# Fitting a minibinder to a Bifidobacterium aminotransferase

Our starting design is a 92-residue minibinder that lays its first and third helices against serine-pyruvate aminotransferase from Bifidobacterium, or possibly one domain of it. All structures and binding effects here come from computation, and none has been tested by experiment.

Target sequence: MAVIRETDIIAGMDAYDTWCDAARKLIGTEPPTRIAPTLPRPTMALAVRYSLHMLETKAPGPGVEVRVAPWGAVKILDGPASDPHNLTPPDVIELDPDVWLRVASGVTTWSEEREAGHISAVGERDDLSAILPLG

Starting binder: QYYFQFNPGANSYRQEWDLPILAVYIAEKEGFDLSSPKDREKIKKLIRKYAKKIGINADDFNLDDVLEDADYQKDTINEVVSKEDIERQLNR

Folding the sequences together gives this model.
């Protein structure tokens, strides 16, 4: 159920801050939707997991799966719930890690990433702009 | 139709997630412990076999990272992925 272990919360927050600091240094040097700082794999994983934890805290509910391969997924927003064991189809949003981290941090907007073709979504609840950025 | 489908044509991020999903499935089916170094070696062998069936070259990935990711995400994966969908794709 937990996208990030409780014992990793502080490290996750630090990793997310590290990603944000690195991304901010790249602002103005390349198109915003291409910003993708090079960081160690464990730092990227923690940053993604922590930011998904922020998302599920801000917008709790079983209604929409947000998947950021390869490091995590959360369910957010009000129902109805998807249940793969009962064949209830999900509303699903899929983002690459740097795409997710950009919209979570406000480096880009949801609209900018959608216009860039970086958001994969199935279902009616496919626009998270009202709850972004997370911080 | 599958609520979850392996996607060997996707980018490397998605293929790298398909492998932890496969690892969780293998661990549950065989009764292996994802945190055990001994069991992890057994799971790696089966990942290589099953990855071929779904069109993923497991050699392109670090299987130690795959198993750590699987162990970390096992509860999430069990919540969002149907084992019936995995079995139908593997037993085709």
């Amino acid at each position: 159920m937990a996208v990030i272990r409780e014992t990793d919360i502080i490290a996750g927050m630090d990793a997310y801050d590290t990603w944000c600091d690195a991304a901010r240094k790249l602002i103005g040097t390349e198109p915003p939707t291409r910003i993708a700082p090079t960081l160690p794999r464990p730092t990227m994983a923690l940053a993604v997991r922590y930011s998904l934890h922020m998302l599920e805290t801000k917008a709790p509910g079983p209604g929409v799966e947000v998947r950021v391969a390869p490091w995590g997924a959360v369910k957010i927003l009000d129902g109805p719930a998807s249940d793969p064991h009962n064949l209830t189809p999900p509303d699903v949003i899929e983002l690459d890690p740097d795409v997710w981290l950009r919209v979570a941090s406000g480096v880009t907007t949801w609209s900018e990433e959608r216009e860039a073709g970086h958001i994969s979504a199935v279902g009616e609840r496919d626009d998270l702009s009202a709850i972004l950025p997370l911080g | 139709q599958y609520y979850f489908q392996f996607n060997p044509g996707a980018n490397s991020y998605r293929q790298e997630w398909d492998l932890p999903i496969l690892a969780v499935y293998i661990a549950e089916k065989e009764g292996f412990d994802l945190s055990s170094p001994k069991d992890r070696e057994k799971i790696k062998k089966l990942i290589r076999k099953y990855a071929k069936k779904i069109g993923i070259n497991a050699d392109d990935f670090n299987l130690d990272d795959v198993l750590e990711d699987a162990d970390y995400q096992k509860d999430t994966i069990n919540e969002v992925v149907s084992k019936e969908d995995i079995e139908r794709q593997l037993n085709r």

On the binder's helix 1, Y13 and W17 rest around target P70, while R14 and E16 pair with target E94 and R41. Helix 3 runs past the target's N-terminal stretch, R49 and the strand from W71 to K75. Binder Y3 lies along the target loop from P84 to P90.

Each step mutates the template, meaning the best design so far, and is compared with it. Mutated residues always belong to the binder, and the residues they touch to the target.

## Helix 3 and its neighbors

We begin with G9E and V80L. G9, in a loop, has no lasting target contact, and V80, on helix 3, rests against E65. Which word fits this variant's predicted binding: stronger or weaker?

Stronger, and it becomes the template. E9 stays clear of the target, while L80 reaches both E65 and K75. The pose shifts, and binder W17 gains a hydrogen bond to target E94 as binder N11 loses one to target D96. The longer leucine may better cover the hydrocarbon parts of E65 and K75, but neither mutation can take sole credit.

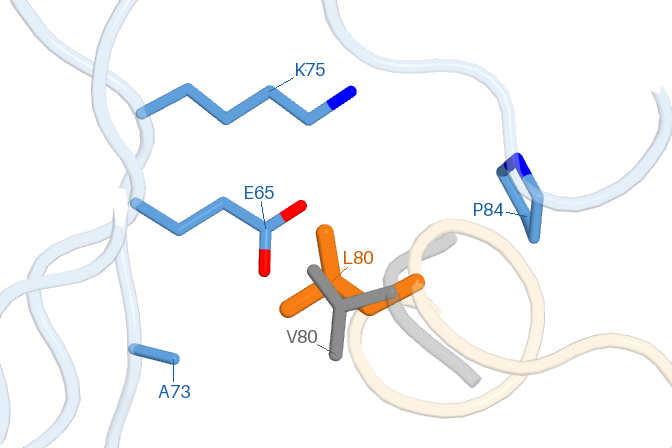
V80L beside target E65, A73 and K75, with the old side chain gray, the new one orange and target residues blue. Throughout, dashed lines are the polar contacts of just the one model drawn; the discussion ignores those that don't recur across predictions.

Q73T alters a helix 3 glutamine that rests on W71 and hydrogen-bonds to the backbone of P70 and G72. Would this make a stronger or a weaker candidate?

Neither; it seems equivalent in the model, so the template stands. T73 only grazes P70 and W71. Binder D69 now hydrogen-bonds to target W71 but gives up its salt bridge to R49, so gains and losses may cancel.

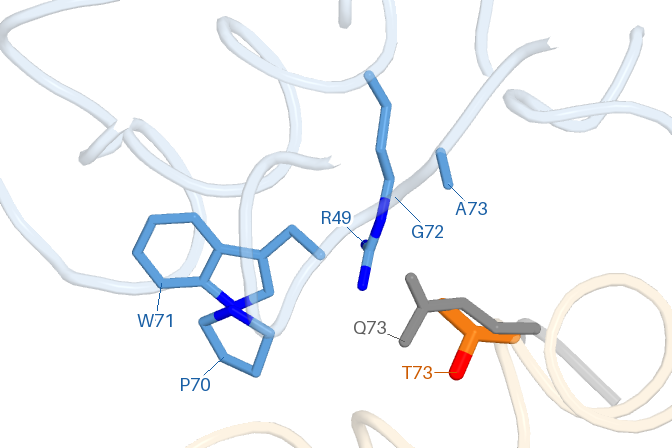
Q73T near target P70, W71 and G72.

Now take Y72E with L80I. Y72, on helix 3, lies against R5 and R49 and hydrogen-bonds to D8 and the backbone of R5; L80 covers E65 and K75. Where does the pair belong: stronger binder, weaker binder or no change?

A much weaker binder, by prediction, and we drop it. No reliable pose emerges, so there are no new contacts to read. Glutamate would remove a broad ring and put negative charge near target D8, though the branched isoleucine could also contribute.

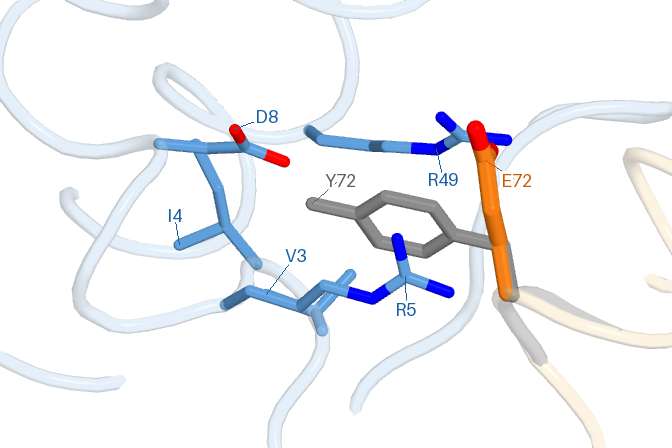
Y72E near target R5, D8 and R49, with the variant superimposed on the template's pose.

E16F and Y72F come together. E16, on helix 1, only brushes A69 and P70 in this template, and Y72 has its ring on R5 and R49 and its hydrogen bonds to R5 and D8. Is affinity expected to increase?

No; a large decrease is expected, and the template stays. Again the model cannot place the binder with confidence. Phenylalanine lacks tyrosine's hydrogen-bonding hydroxyl, which may matter, but position 16 also trades a charge for a bulky ring.

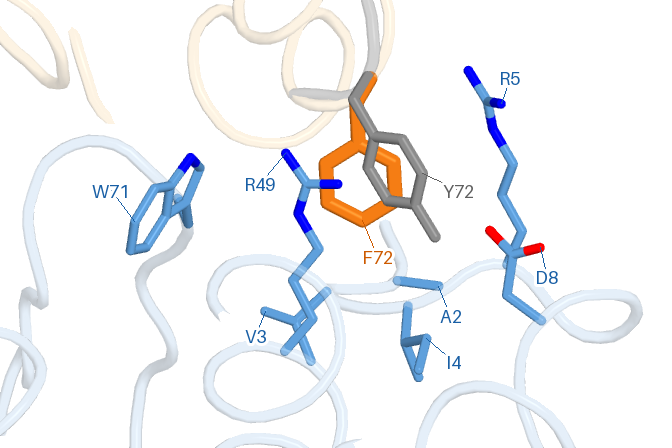
Y72F among target I4, R5, D8 and R49, with the variant overlaid on the template's pose.

D60K reverses the charge of a loop residue with no stable target contact, and T76I replaces a helix 3 threonine that touches M1. Is this an improvement or a regression in predicted binding?

An improvement, and both mutations carry forward. K60 remains off the interface, while I76 settles against V3. The pose shifts, bringing binder Y3 onto target D83 and T88 and costing binder W17 its bond to target E94. A nonpolar side chain plausibly suits the valine, although the charge reversal may help too.

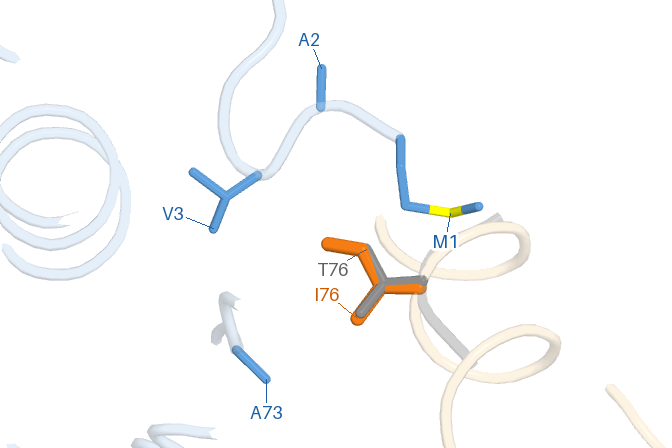
T76I with target M1, A2, V3 and A73.

## Helix 1 and the target's arginines

P20T changes a helix 1 proline that makes no regular contact with the target. Stronger or weaker, in the model?

Stronger, so T20 joins the template. It makes no regular contact either. Elsewhere, binder D69 gains a hydrogen bond to target W71 and binder L80 touches target K75, while binder Y3 leaves target D83. The contacts offer no clear explanation; perhaps removing a proline lets the helix settle more favorably.

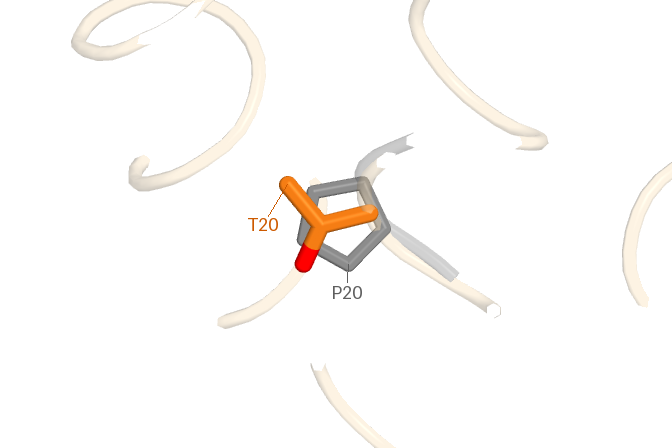
P20T, with no target residue close enough to be drawn.

Consider D69N with Y72F. D69, on helix 3, forms salt bridges with R41 and R49 and a hydrogen bond to W71. Y72 touches I4, R5 and R49 and hydrogen-bonds to R5 and D8. Would this be a stronger or a weaker candidate?

Weaker, the prediction suggests, and we set it aside. N69 hydrogen-bonds to R49 and the backbone of P70 but cannot form salt bridges. F72 keeps the packing and adds V3, yet loses the hydrogen bonds. Either polar loss could explain the decline.

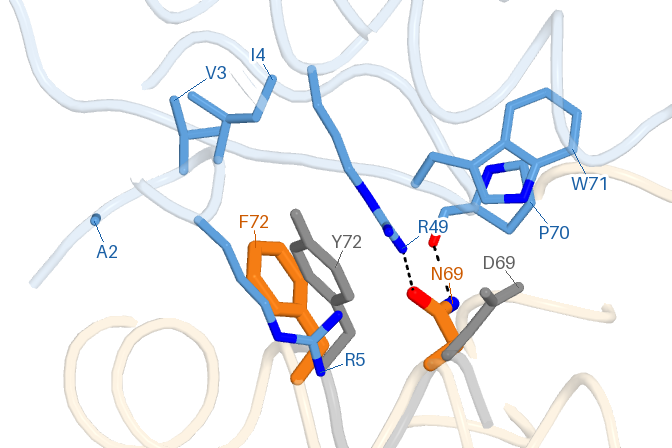
Y72F and D69N near target R5, R49, P70 and W71.

Q73F and E79R both fall on helix 3. Q73 rests on W71 and bonds to the backbone of P70, and E79 pairs with K75. Do we file this under stronger, weaker or unchanged?

Under weaker predicted binding, leaving the template as it is. F73 touches V3, R49, W71 and G72, but binder D69 loses its bond to target W71. R79 lies against M1, with the K75 salt bridge gone. Since threonine is tolerated at 73, the ring's bulk or the charge reversal seems a likelier cause than the missing glutamine bond.

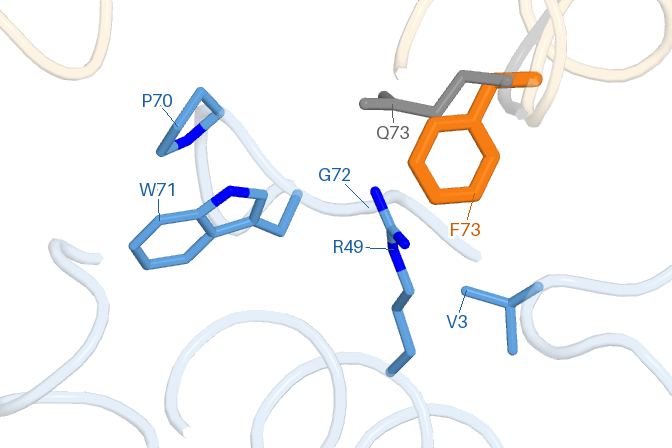
Q73F among target V3, R49, P70, W71 and G72.

D65F replaces a helix 3 aspartate that leans on R41 and forms a salt bridge with it. Should we expect higher affinity?

No; essentially no change is expected, and we keep the template. F65 still lies against R41. That salt bridge appears dispensable, perhaps because binder D69 also pairs with this arginine.

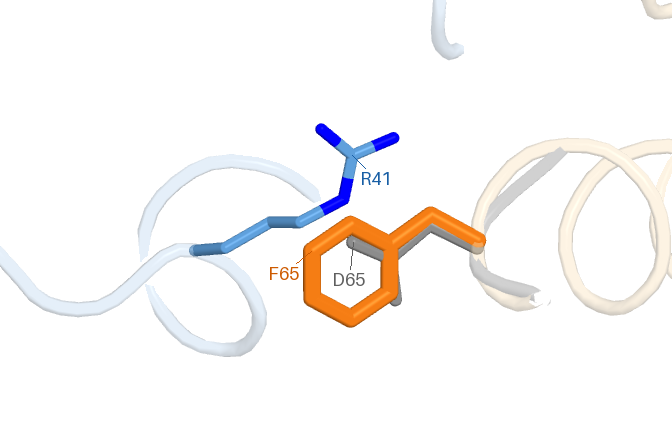
D65F beside target R41.

## Around the target's prolines and strands

Y13L is paired with S82H. Y13, on helix 1, covers P70, D96 and P97, while S82, in the loop after helix 3, skims P84 and H85. Does the model see an improvement or a regression?

Neither; the variant performs on par and is not adopted. L13 keeps the same partners, and H82 rests on P84. Leucine can apparently cover these prolines as well as an aromatic ring does.

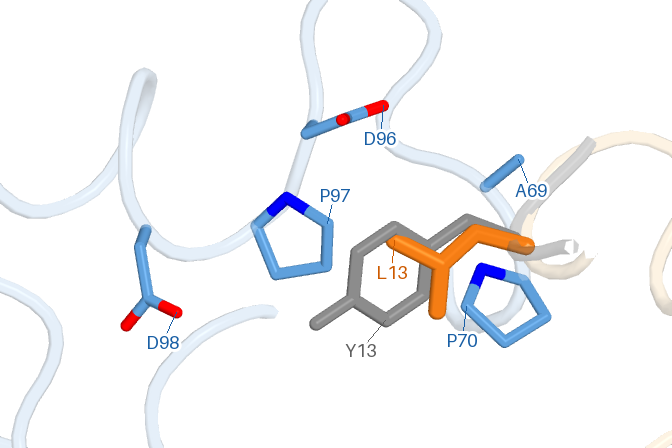
Y13L against target P70, D96 and P97.

Take D71M and L80F, both on helix 3. D71 has only a glancing contact with R5, and L80 sits on E65 and K75. Is predicted binding stronger or weaker?

About equal, so the template holds. M71 hardly reaches R5 either. F80 adds A73 and V74 to the leucine's partners, while binder Y3 loses its hydrogen bond to the backbone of target L87. The wider coverage brings the pair no net gain.

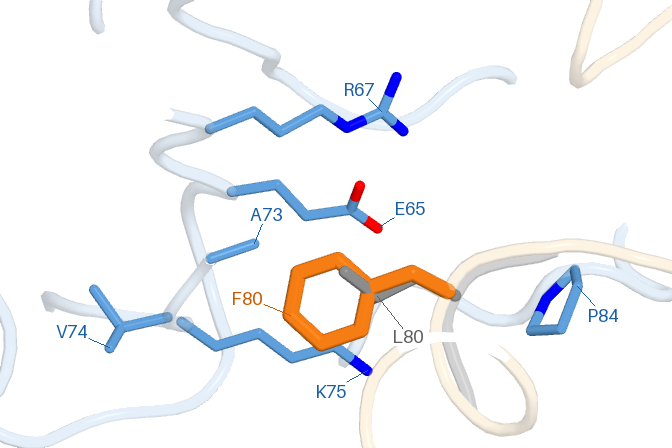
L80F over target E65, A73, V74 and K75.

Y13F removes the hydroxyl from the ring on P70, D96 and P97, and D65A trims the aspartate paired with R41. Would we have a stronger or a weaker candidate?

An equivalent one, it seems from the model, and neither mutation is kept. F13 retains the tyrosine's contacts, and A65 touches R41 without a salt bridge. Both positions appear to manage on packing alone.

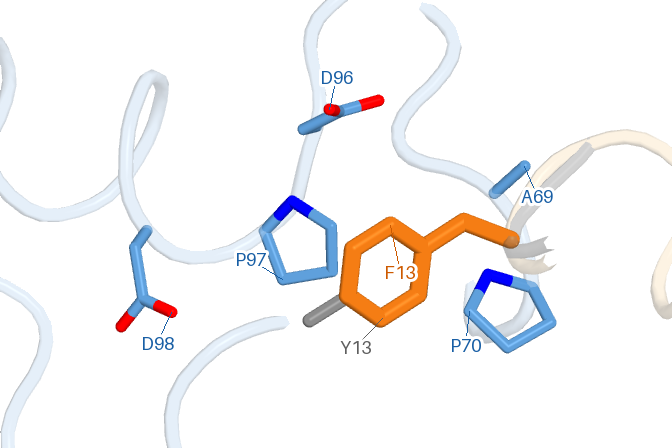
Y13F next to target P70, D96 and P97.

With D65P and S82Y, we again replace the aspartate bridging to R41 and the serine skimming P84 and H85. Which bin: stronger, weaker or no change?

No predicted change, and no new template. P65 touches R41 and Y82 lies on P84, but binder Y3 loses its hold on target L87. As with histidine, a ring at 82 finds the proline without evident benefit.

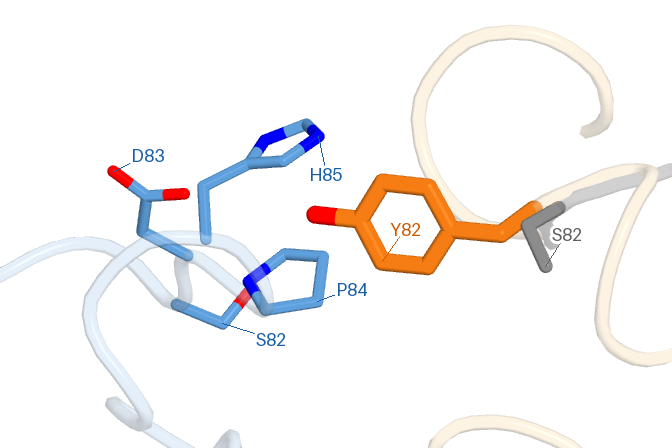
Binder S82Y near target D83, P84 and H85.

## Charged partners across the interface

N11K changes a loop asparagine that hydrogen-bonds to D96. With it comes Y72E, replacing the tyrosine that lies on I4, R5 and R49 and bonds to R5 and D8. Is affinity expected to rise?

No; it is expected to fall, and the pair is discarded. K11 forms a salt bridge with D96 and E72 forms one with R5, but E72 also sits near the like-charged D8 and loses I4. Binder Y3 slips off target L87 and P89. Every variant lacking Y72 has declined, which implicates the tyrosine, although it is never mutated alone.

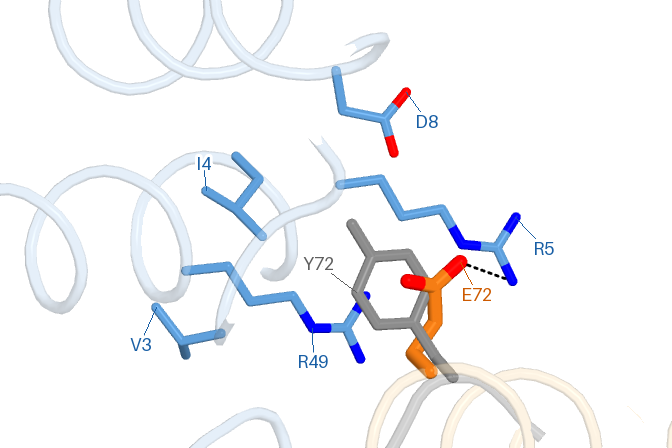
Y72E among target I4, R5, D8 and R49.

R14I replaces the helix 1 arginine that forms a salt bridge with E94. Is that a predicted improvement or a regression?

Neither; it matches the template, which we retain. I14 makes only faint contact with A69 and E94, while binder W17 picks up target A73. The salt bridge may be worth little, as is common where water competes for the charges.

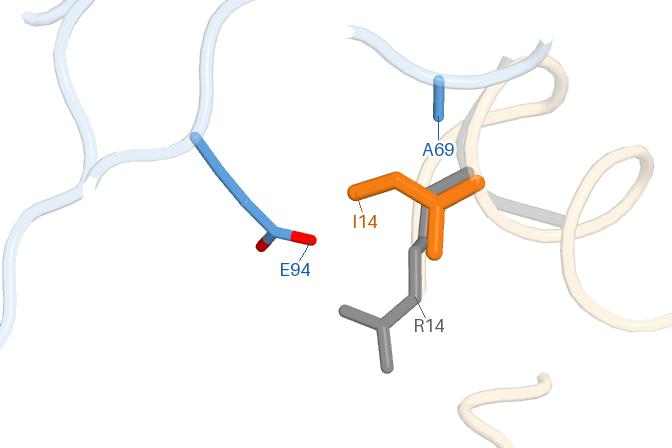
R14I near target A69 and E94.

Here is L80F by itself, replacing the leucine on E65 and K75. Stronger or weaker, by prediction?

About equal, and leucine stays. F80 again spreads across E65, A73, V74 and K75. With no second mutation to mask an effect, this suggests that leucine already supplies the useful coverage.

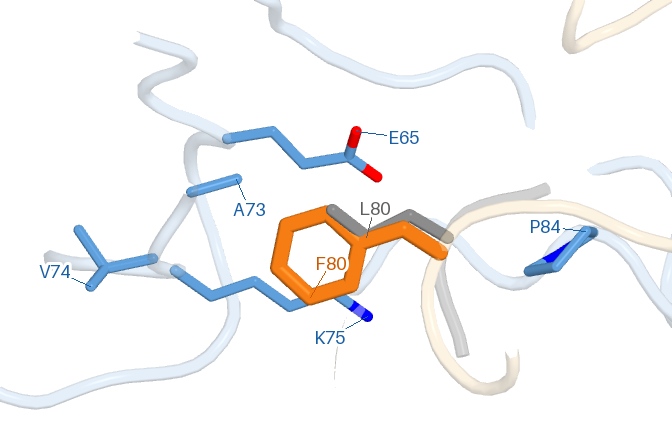
L80F against target E65, A73, V74 and K75.

Y13K and Q73N replace the ring on P70, D96 and P97 and the glutamine that touches W71 and bonds to the backbone of P70. Would this candidate be stronger or weaker?

Neither; the model finds it equivalent, and the template is unchanged. K13 keeps the same partners, probably through its hydrocarbon stem, without a salt bridge to D96. N73 bonds to the backbone of W71, while binder D69 loses its bond to that residue. Both positions seem to accept alternatives.

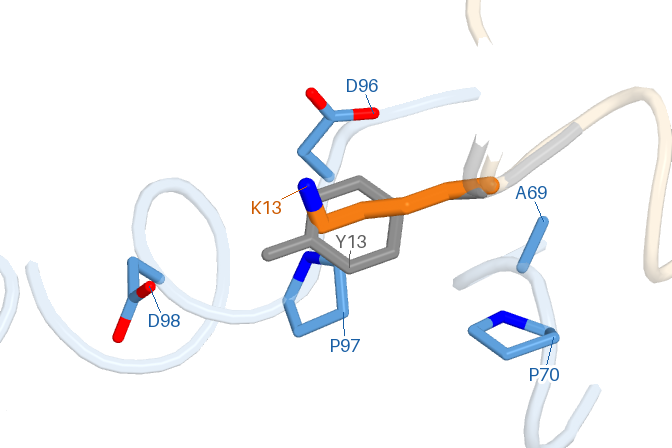
Y13K beside target P70, D96 and P97.

## What this target asks of a binder

The best design carries G9E, P20T, D60K, T76I and V80L. It is predicted to bind far better than the start, and its interface is modeled with confidence.

Best design: QYYFQFNPEANSYRQEWDLTILAVYIAEKEGFDLSSPKDREKIKKLIRKYAKKIGINADKFNLDDVLEDADYQKDIINELVSKEDIERQLNR

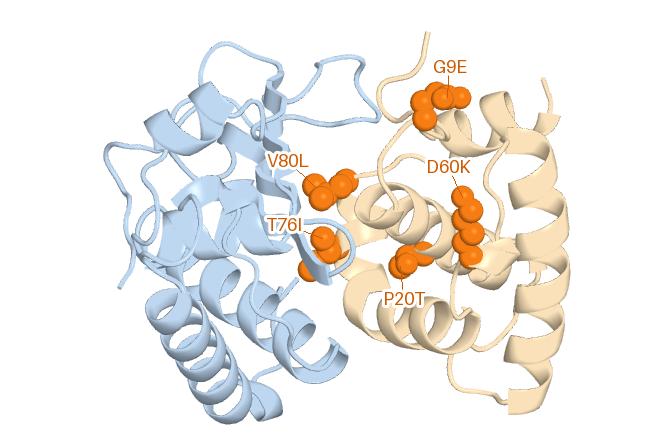
The whole final complex, with the target pale blue, the binder pale orange and side chains that differ from the start as orange spheres.

The predictions favor a helix 3 that combines polar anchors with nonpolar cover. Binder Y72 offers a ring to target I4, R5 and R49 and a hydroxyl to hydrogen-bond in the same niche, and binder D69 offers negative charge to target R41 and R49. Binder I76 covers target V3 and A73, and binder L80 covers target E65 and K75. Each of these preferences draws on paired mutations. Only P20T improves predicted binding on its own, and it does so from outside the interface.

Binder Y3 and W17 stay in contact with the target's L87 loop and P70 region, but are never varied. Position 13 accepts tyrosine, phenylalanine, leucine or lysine, all able to lie on prolines, and position 73 accepts glutamine, threonine or asparagine. The salt bridges from binder 14 and 65 appear optional, and larger rings at 80 or 82 add contact without predicted gain.

The models argue against replacing Y72, neutralizing D69, or combining a bulky ring at 73 with a positive charge at 79, where glutamate otherwise pairs with target K75.